# Reading a minibinder's interface with a DUF3598 protein

The target is a DUF3598 domain-containing protein from Pseudomonadota.

Target sequence: MNPIKQFMPALLRHNGIWEGIYHLVDAEGKTLDRHHSCIEVRFPESGSYHYTQKNYFWWGDGRDTHGEYPGVCRDGVLYWDNELIRGKAWSVDELSTVLTWQRHDTPDAYLYELIVINQTNDQRSRTWHWFRDGVIYQRTLIEESKISD

Starting minibinder: DMTFEEFKSHFNDNISEDFLRFLYRLFDFMGGTFEDFAEILKKNRKRFLKYGGFDFDDDDDDFFKFLFK

Computed backbone of the complex, before any changes:
Amino acid sequence: MNPIKQFMPALLRHNGIWEGIYHLVDAEGKTLDRHHSCIEVRFPESGSYHYTQKNYFWWGDGRDTHGEYPGVCRDGVLYWDNELIRGKAWSVDELSTVLTWQRHDTPDAYLYELIVINQTNDQRSRTWHWFRDGVIYQRTLIEESKISD
Amino acid sequence: DMTFEEFKSHFNDNISEDFLRFLYRLFDFMGGTFEDFAEILKKNRKRFLKYGGFDFDDDDDDFFKFLFK
């Protein structure tokens, strides 16, 4: 039994394949980077991971990258602890999820993320607040649409 | 499963190699059948055509004639 279905059912709204744009801005609102994303979110029925996420990112100049972010739900909190990231997520309400997390490729930064999905589960916004020494210094603004279940 | 050359064979010869390789990477990422992928492209045509540098209106017939053999 996947515990997300019982203890974090709001996350199930996010199942599917999402396409969107990541927009990195500094503290003054200046664009530092933009790239596209395709993200697959699934909730396995068996195995040691309760949440899987595969990301495919690409830029207009031909660069691309990918990553996988499996997670484990414990006591109503979703955790990641792997070579790419460390962090946790919890539901604020039926439409809103908060994450606190850290990227191993940027060890001086701490991330606070809000995800808000719409009532029909086909549009969501995500915002990463990047902290360094307790001060917000940049943000990643993300808008995504579900293109497939 | 499907090779790039097999994938490419479904598209008109005038589609750039760079755009076809982007579509192929996306197709491979999604993991479904080619028919599933083509339907996703149709439903999201404005978005994906913009990625290839094209600006089409909402005419579905023009989309299929433009992209697929």

All structures here are computed, and the effect of each mutation is inferred from the predicted interface rather than measured.

## 1. R25K

What happens when R25K trades arginine for lysine in the binder's helix 2? Binding is predicted to improve, and this design becomes the current lead. Lysine gives up a hydrogen bond to target Y56, but still rests against that residue and keeps the salt bridge with target D64. Binder L26 also gains contact with target Y56 and W58, which may outweigh the lost bond.

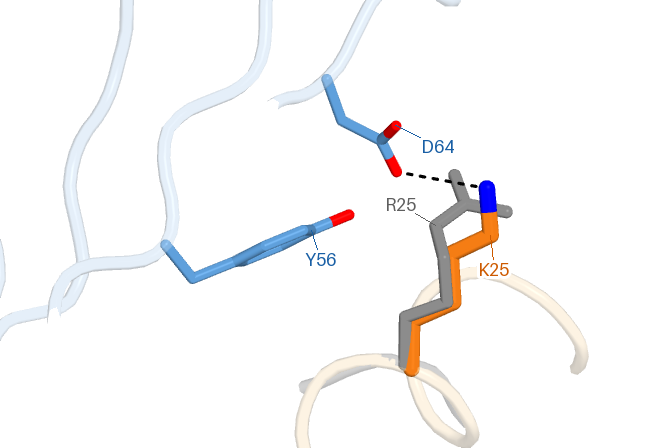
R25K, with the old side chain in gray, the new one in orange, and target Y56 and D64 in blue. Throughout, dashed lines are the polar contacts of just the one model drawn; the discussion ignores those that don't recur across predictions.

## 2. F29L

Can leucine stand in for a ring on helix 2, as in F29L? The mutation is predicted to impair binding severely. F29 lies across target C38, I39, K54, N55 and Y56, whereas the leucine variant cannot be placed reliably. This patch of strands probably needs the broad, flat face of phenylalanine.

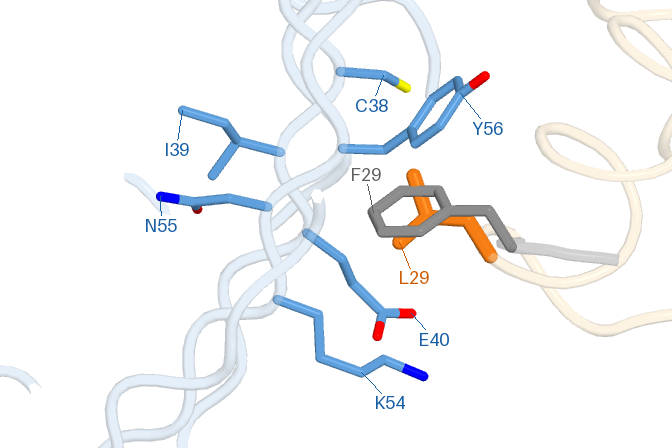
F29L beside target C38, I39, E40, K54, N55 and Y56.

## 3. F22L

How does the same exchange fare earlier in helix 2, with F22L? Predicted binding improves, and L22 joins K25 in the current lead. Both side chains lean on target W58, so the contacts alone do not explain the gain. Leucine may simply fit more comfortably against the tryptophan.

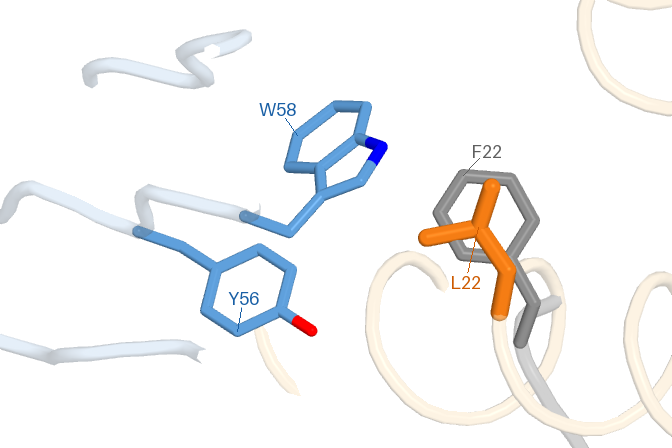
F22L near target Y56 and W58.

## 4. N44I

What does N44I do by making a binder loop residue hydrophobic? It is predicted to impair binding greatly, so N44 stays. Asparagine touches target I147 and hydrogen-bonds to its backbone. An isoleucine side chain cannot make that bond, which may be why the variant has no dependable docking position.

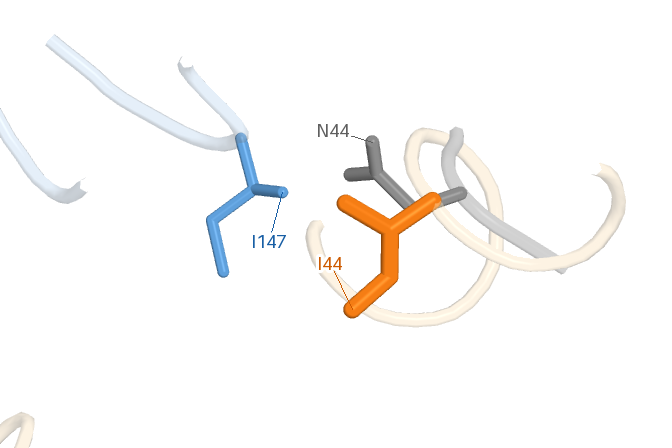
N44I near target I147, with the variant overlaid on the earlier design's pose.

## 5. L26F+M30K

What if L26F+M30K adds both a ring and a charge to helix 2? Predicted binding falls sharply, and the pair is dropped. In the current lead, L26 nestles among target C38, Y56 and W58, while M30 meets target I17. The variant's placement is uncertain. Crowding at 26 or a charge beside nonpolar I17 could be responsible, but this step cannot separate them.

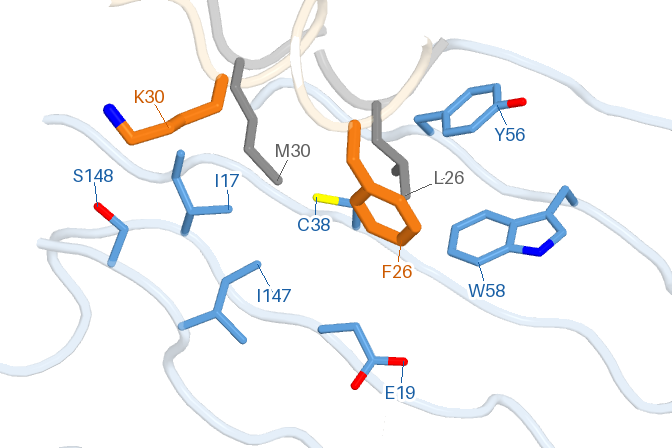
L26F+M30K among target residues including I17, C38, Y56 and W58.

## 6. K25H

Does histidine suit helix 2 in K25H? A large loss of binding is predicted, so lysine remains. K25 runs along target Y56 and pairs with target D64, but with histidine no convincing complex emerges. Shorter and mostly uncharged at neutral pH, histidine is probably a poor salt-bridge partner here.

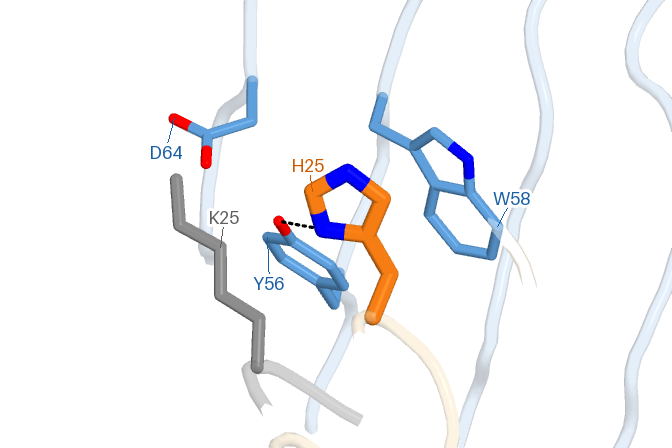
K25H with target Y56, W58 and D64.

## 7. L26K+M30S

How does helix 2 respond to the polar pair L26K+M30S? These mutations are predicted to impair binding badly, and neither is kept. They replace the nonpolar side chains covering target C38, Y56, W58 and I17, and the binder loses its well-defined position. As in step 5, neither change is isolated, though exposing this hydrophobic surface is a plausible cost.

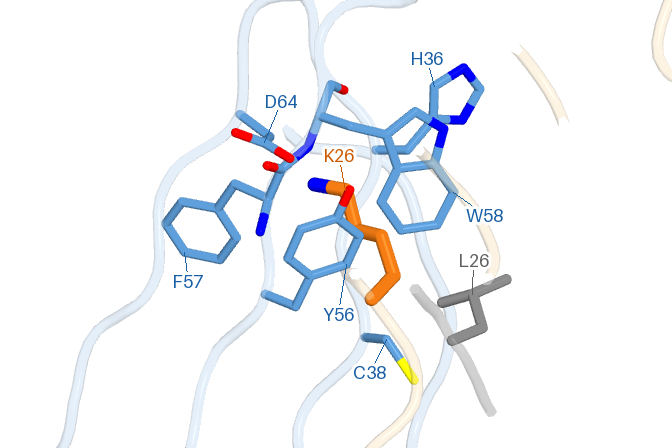
L26K overlaid on the earlier design's pose, near target residues including C38, Y56 and W58.

## 8. R47T

What follows when R47T shortens a charged side chain in helix 4? The change is predicted to improve binding and enters the current lead. Arginine forms a salt bridge with target E19 and a hydrogen bond to target S145. Threonine merely touches E19, and binder Y51 also stops packing against that glutamate. These losses do not account for the gain, although holding a flexible arginine in place might cost more than its bonds return.

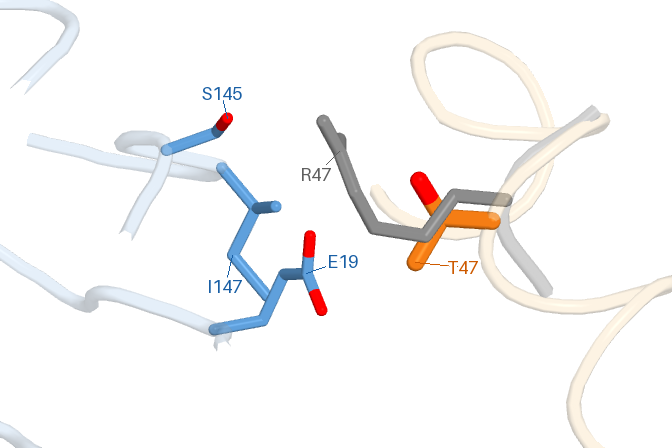
R47T alongside target E19, S145 and I147.

## 9. L22E

Is an acid welcome on helix 2, as in L22E? Modelled binding is much weaker, and the current lead keeps leucine. L22 sits against target W58, while the glutamate variant finds no reliable arrangement on the target. A carboxylate likely pays too much for shedding water beside the tryptophan ring.

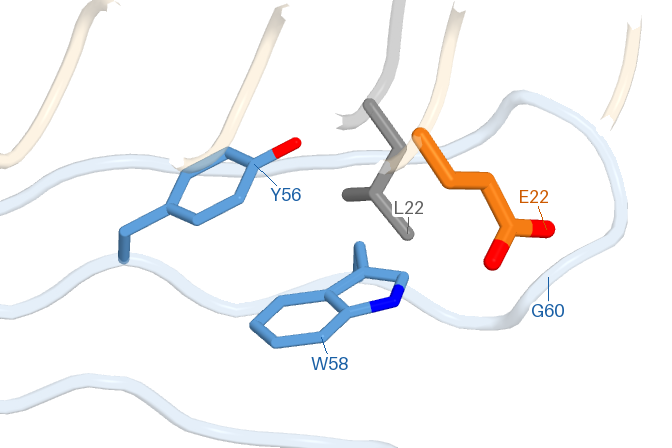
L22E next to target Y56, W58 and G60.

## 10. Y51Q

Can glutamine do tyrosine's job in helix 4, with Y51Q? The swap is predicted to impair binding and is set aside. Y51 hydrogen-bonds to target E19 and lies against target H36 and W58, but glutamine only grazes them. Although it can form hydrogen bonds, it seems to lack the reach and ring surface to span this site.

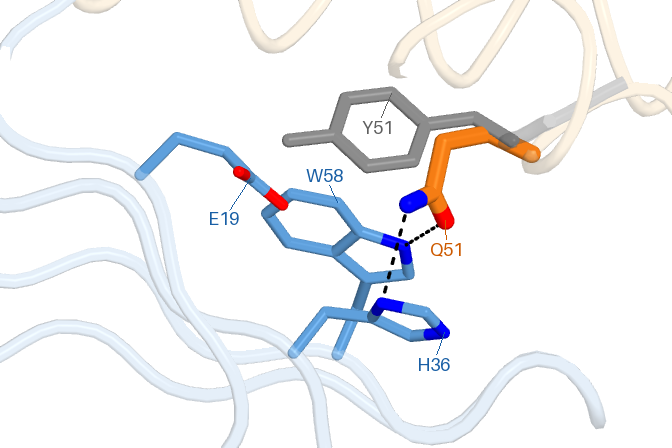
Y51Q with target E19, H36 and W58.

## 11. I40M

Does shape matter when I40M exchanges one hydrophobic residue for another in helix 3? Predicted binding declines, so I40 is retained. Isoleucine contacts target I147 and S148, while methionine keeps only I147. Binder F29 also loses a backbone hydrogen bond to target K54, suggesting that the branched isoleucine helps set how the whole binder sits.

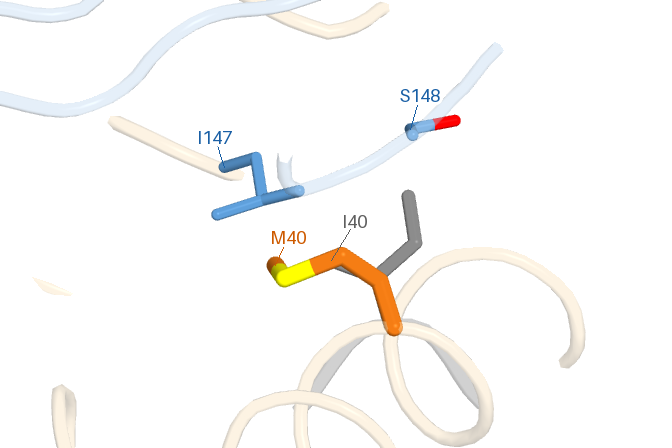
I40M beside target I147 and S148.

## 12. F29V

What comes of a small, branched residue in helix 2, through F29V? Binding is predicted to suffer heavily, and F29 stays. Valine still reaches target C38 and Y56, but loses I39, E40, K54 and N55, including the backbone hydrogen bond to K54. Binder L22 picks up contact with target Y56, apparently too little to replace the ring's coverage.

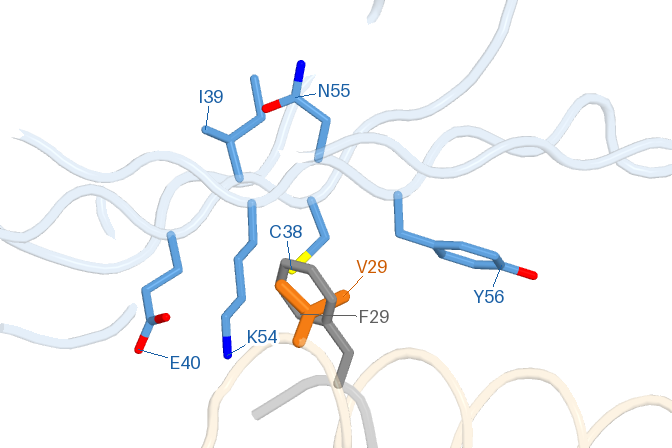
F29V with target C38, I39, E40, K54, N55 and Y56.

## 13. D58L+F64K

What is the effect of D58L+F64K, which removes a charge from a binder loop and adds one to helix 5? Together the mutations are predicted to improve binding, and both pass into the current lead. Neither position touches the target consistently, before or after, so direct contacts offer no explanation. A shift in the binder's fold or overall charge could contribute, and neither mutation can be credited alone.

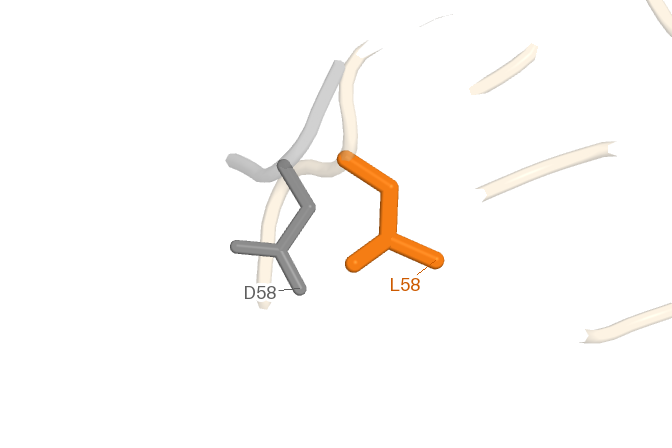
The binder's D58L mutation, with no target residue close enough to be drawn.

## 14. L22Q+K25R

How does helix 2 fare when L22Q+K25R introduces an amide and restores arginine? The pair is predicted to impair binding substantially and is discarded. Q22 keeps contact with target W58 and adds a hydrogen bond to it, while R25 preserves the contact with target Y56 and the salt bridge to D64. However, binder F29 loses target I39 and E40, plus its backbone bond to K54. That disturbance may be the cost, and either mutation could cause it.

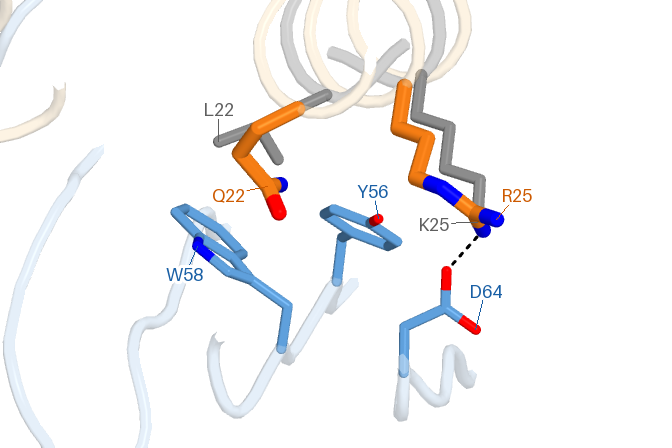
L22Q+K25R near target Y56, W58 and D64.

## 15. F29N

Would a small polar side chain serve in helix 2, as in F29N? Predicted binding drops steeply, leaving the current lead unchanged. Asparagine hardly reaches target C38, E40, K54, N55 and Y56, all of which phenylalanine covers, and binder F48 loses contact with target I147. Taken with leucine and valine, this points to a need for a large ring.

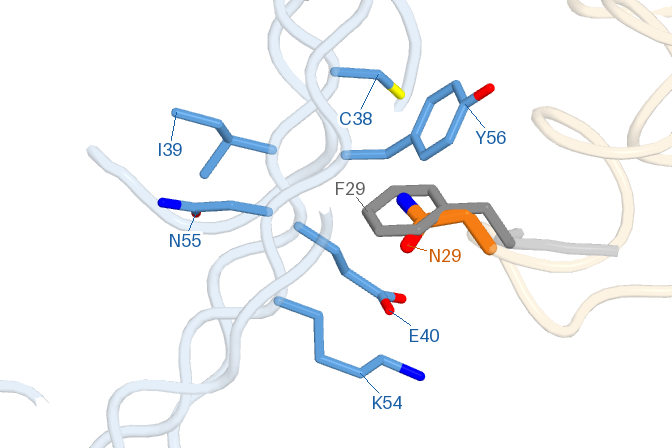
F29N beside target C38, I39, E40, K54, N55 and Y56.

## 16. L22F

What if L22F returns the starting residue to helix 2, now that other positions have changed? The reversal is predicted to impair binding strongly, so L22 remains. Phenylalanine still meets target W58, but binder F29 loses target I39 and binder F48 loses target I147. The direction agrees with step 3, and the bulkier ring may be nudging other contacts out of place.

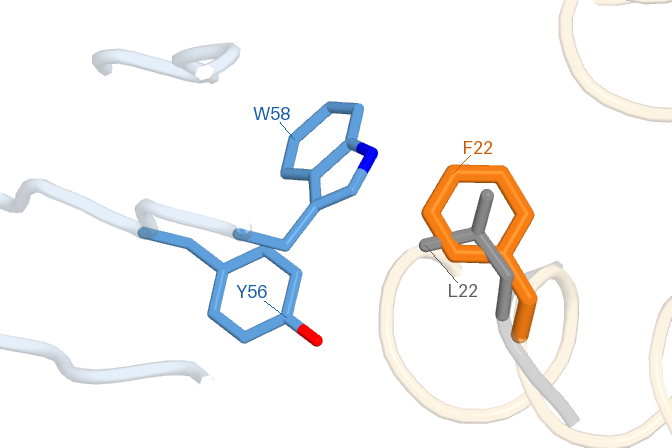
L22F alongside target Y56 and W58.

## 17. T47H

Does helix 4 accommodate the polar ring of T47H? Computed binding is far poorer, and threonine is kept. Histidine touches target E19 as threonine does and even adds a hydrogen bond, so the contacts leave the result unexplained. With step 8, it suggests that compactness matters more here than bonding to E19.

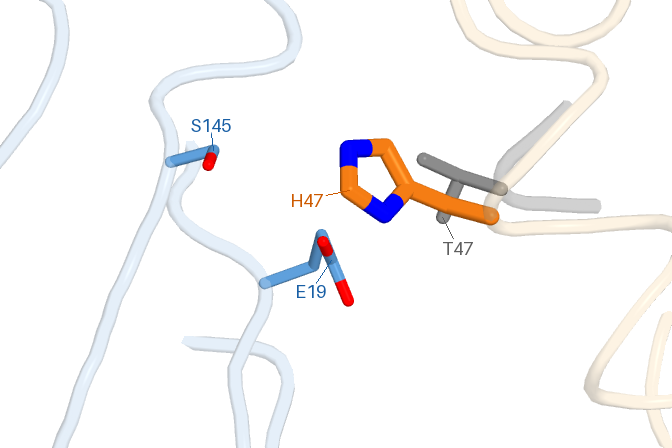
T47H near target E19 and S145.

## 18. L22R

What does a long, positive side chain bring to helix 2 in L22R? It is predicted to impair binding markedly and is not carried forward. Arginine maintains contact with target W58 and hydrogen-bonds to target Y56, but binder F29 loses its backbone bond to target K54. Across the residues tried at 22, a moderately sized nonpolar one appears to fit best.

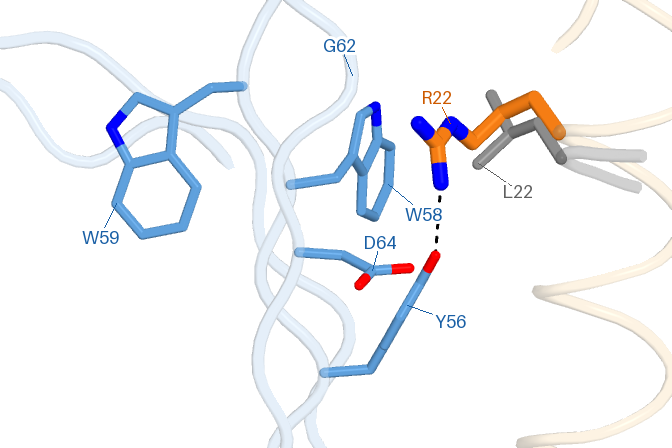
L22R among target Y56, W58, W59, G62 and D64.

## What this target wants from a binder

The best design overall is the lead from step 13, carrying F22L+K25's mutation R25K together with R47T+D58L+F64K. It is predicted to bind far better than the starting design, and its interface is modelled with confidence.

Final sequence: DMTFEEFKSHFNDNISEDFLRLLYKLFDFMGGTFEDFAEILKKNRKTFLKYGGFDFDLDDDDFKKFLFK

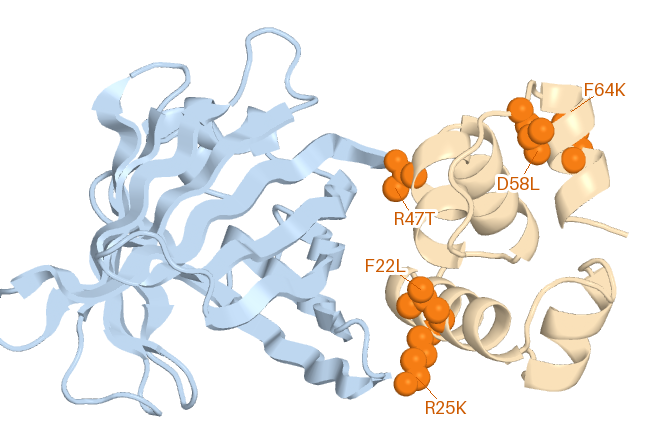
The final complex, with the target in pale blue, the binder in pale orange, and side chains that differ from the start as orange spheres.

The predictions favor a largely nonpolar face of helix 2 laid across the target's strands. Binder position 29 does best with phenylalanine, which covers target C38 to E40 and K54 to Y56. Position 22 prefers leucine against target W58, and position 25 prefers lysine, lying along target Y56 and pairing with D64. Binder L26 and M30 complete this face, although they are only tested together.

Around this core, the models favor the binder's branched I40 beside target S148, N44 bonded to the backbone of target I147, and compact T47 by target E19. Binder Y51 supplies a hydrogen bond to target E19 and a ring against H36 and W58. Binder F48 also touches target I147 but is untested, and D58L+F64K helps predicted binding without steady target contact.

The predictions argue against shrinking F29, placing aromatic, polar or charged residues at 22, using histidine at 25 or 47, and removing the hydrogen-bonding groups of N44 or Y51. They also caution against judging a mutation by its new bonds: variants that add a hydrogen bond at 22 or 47 have much weaker predicted binding, so the fit of the whole interface seems to matter more.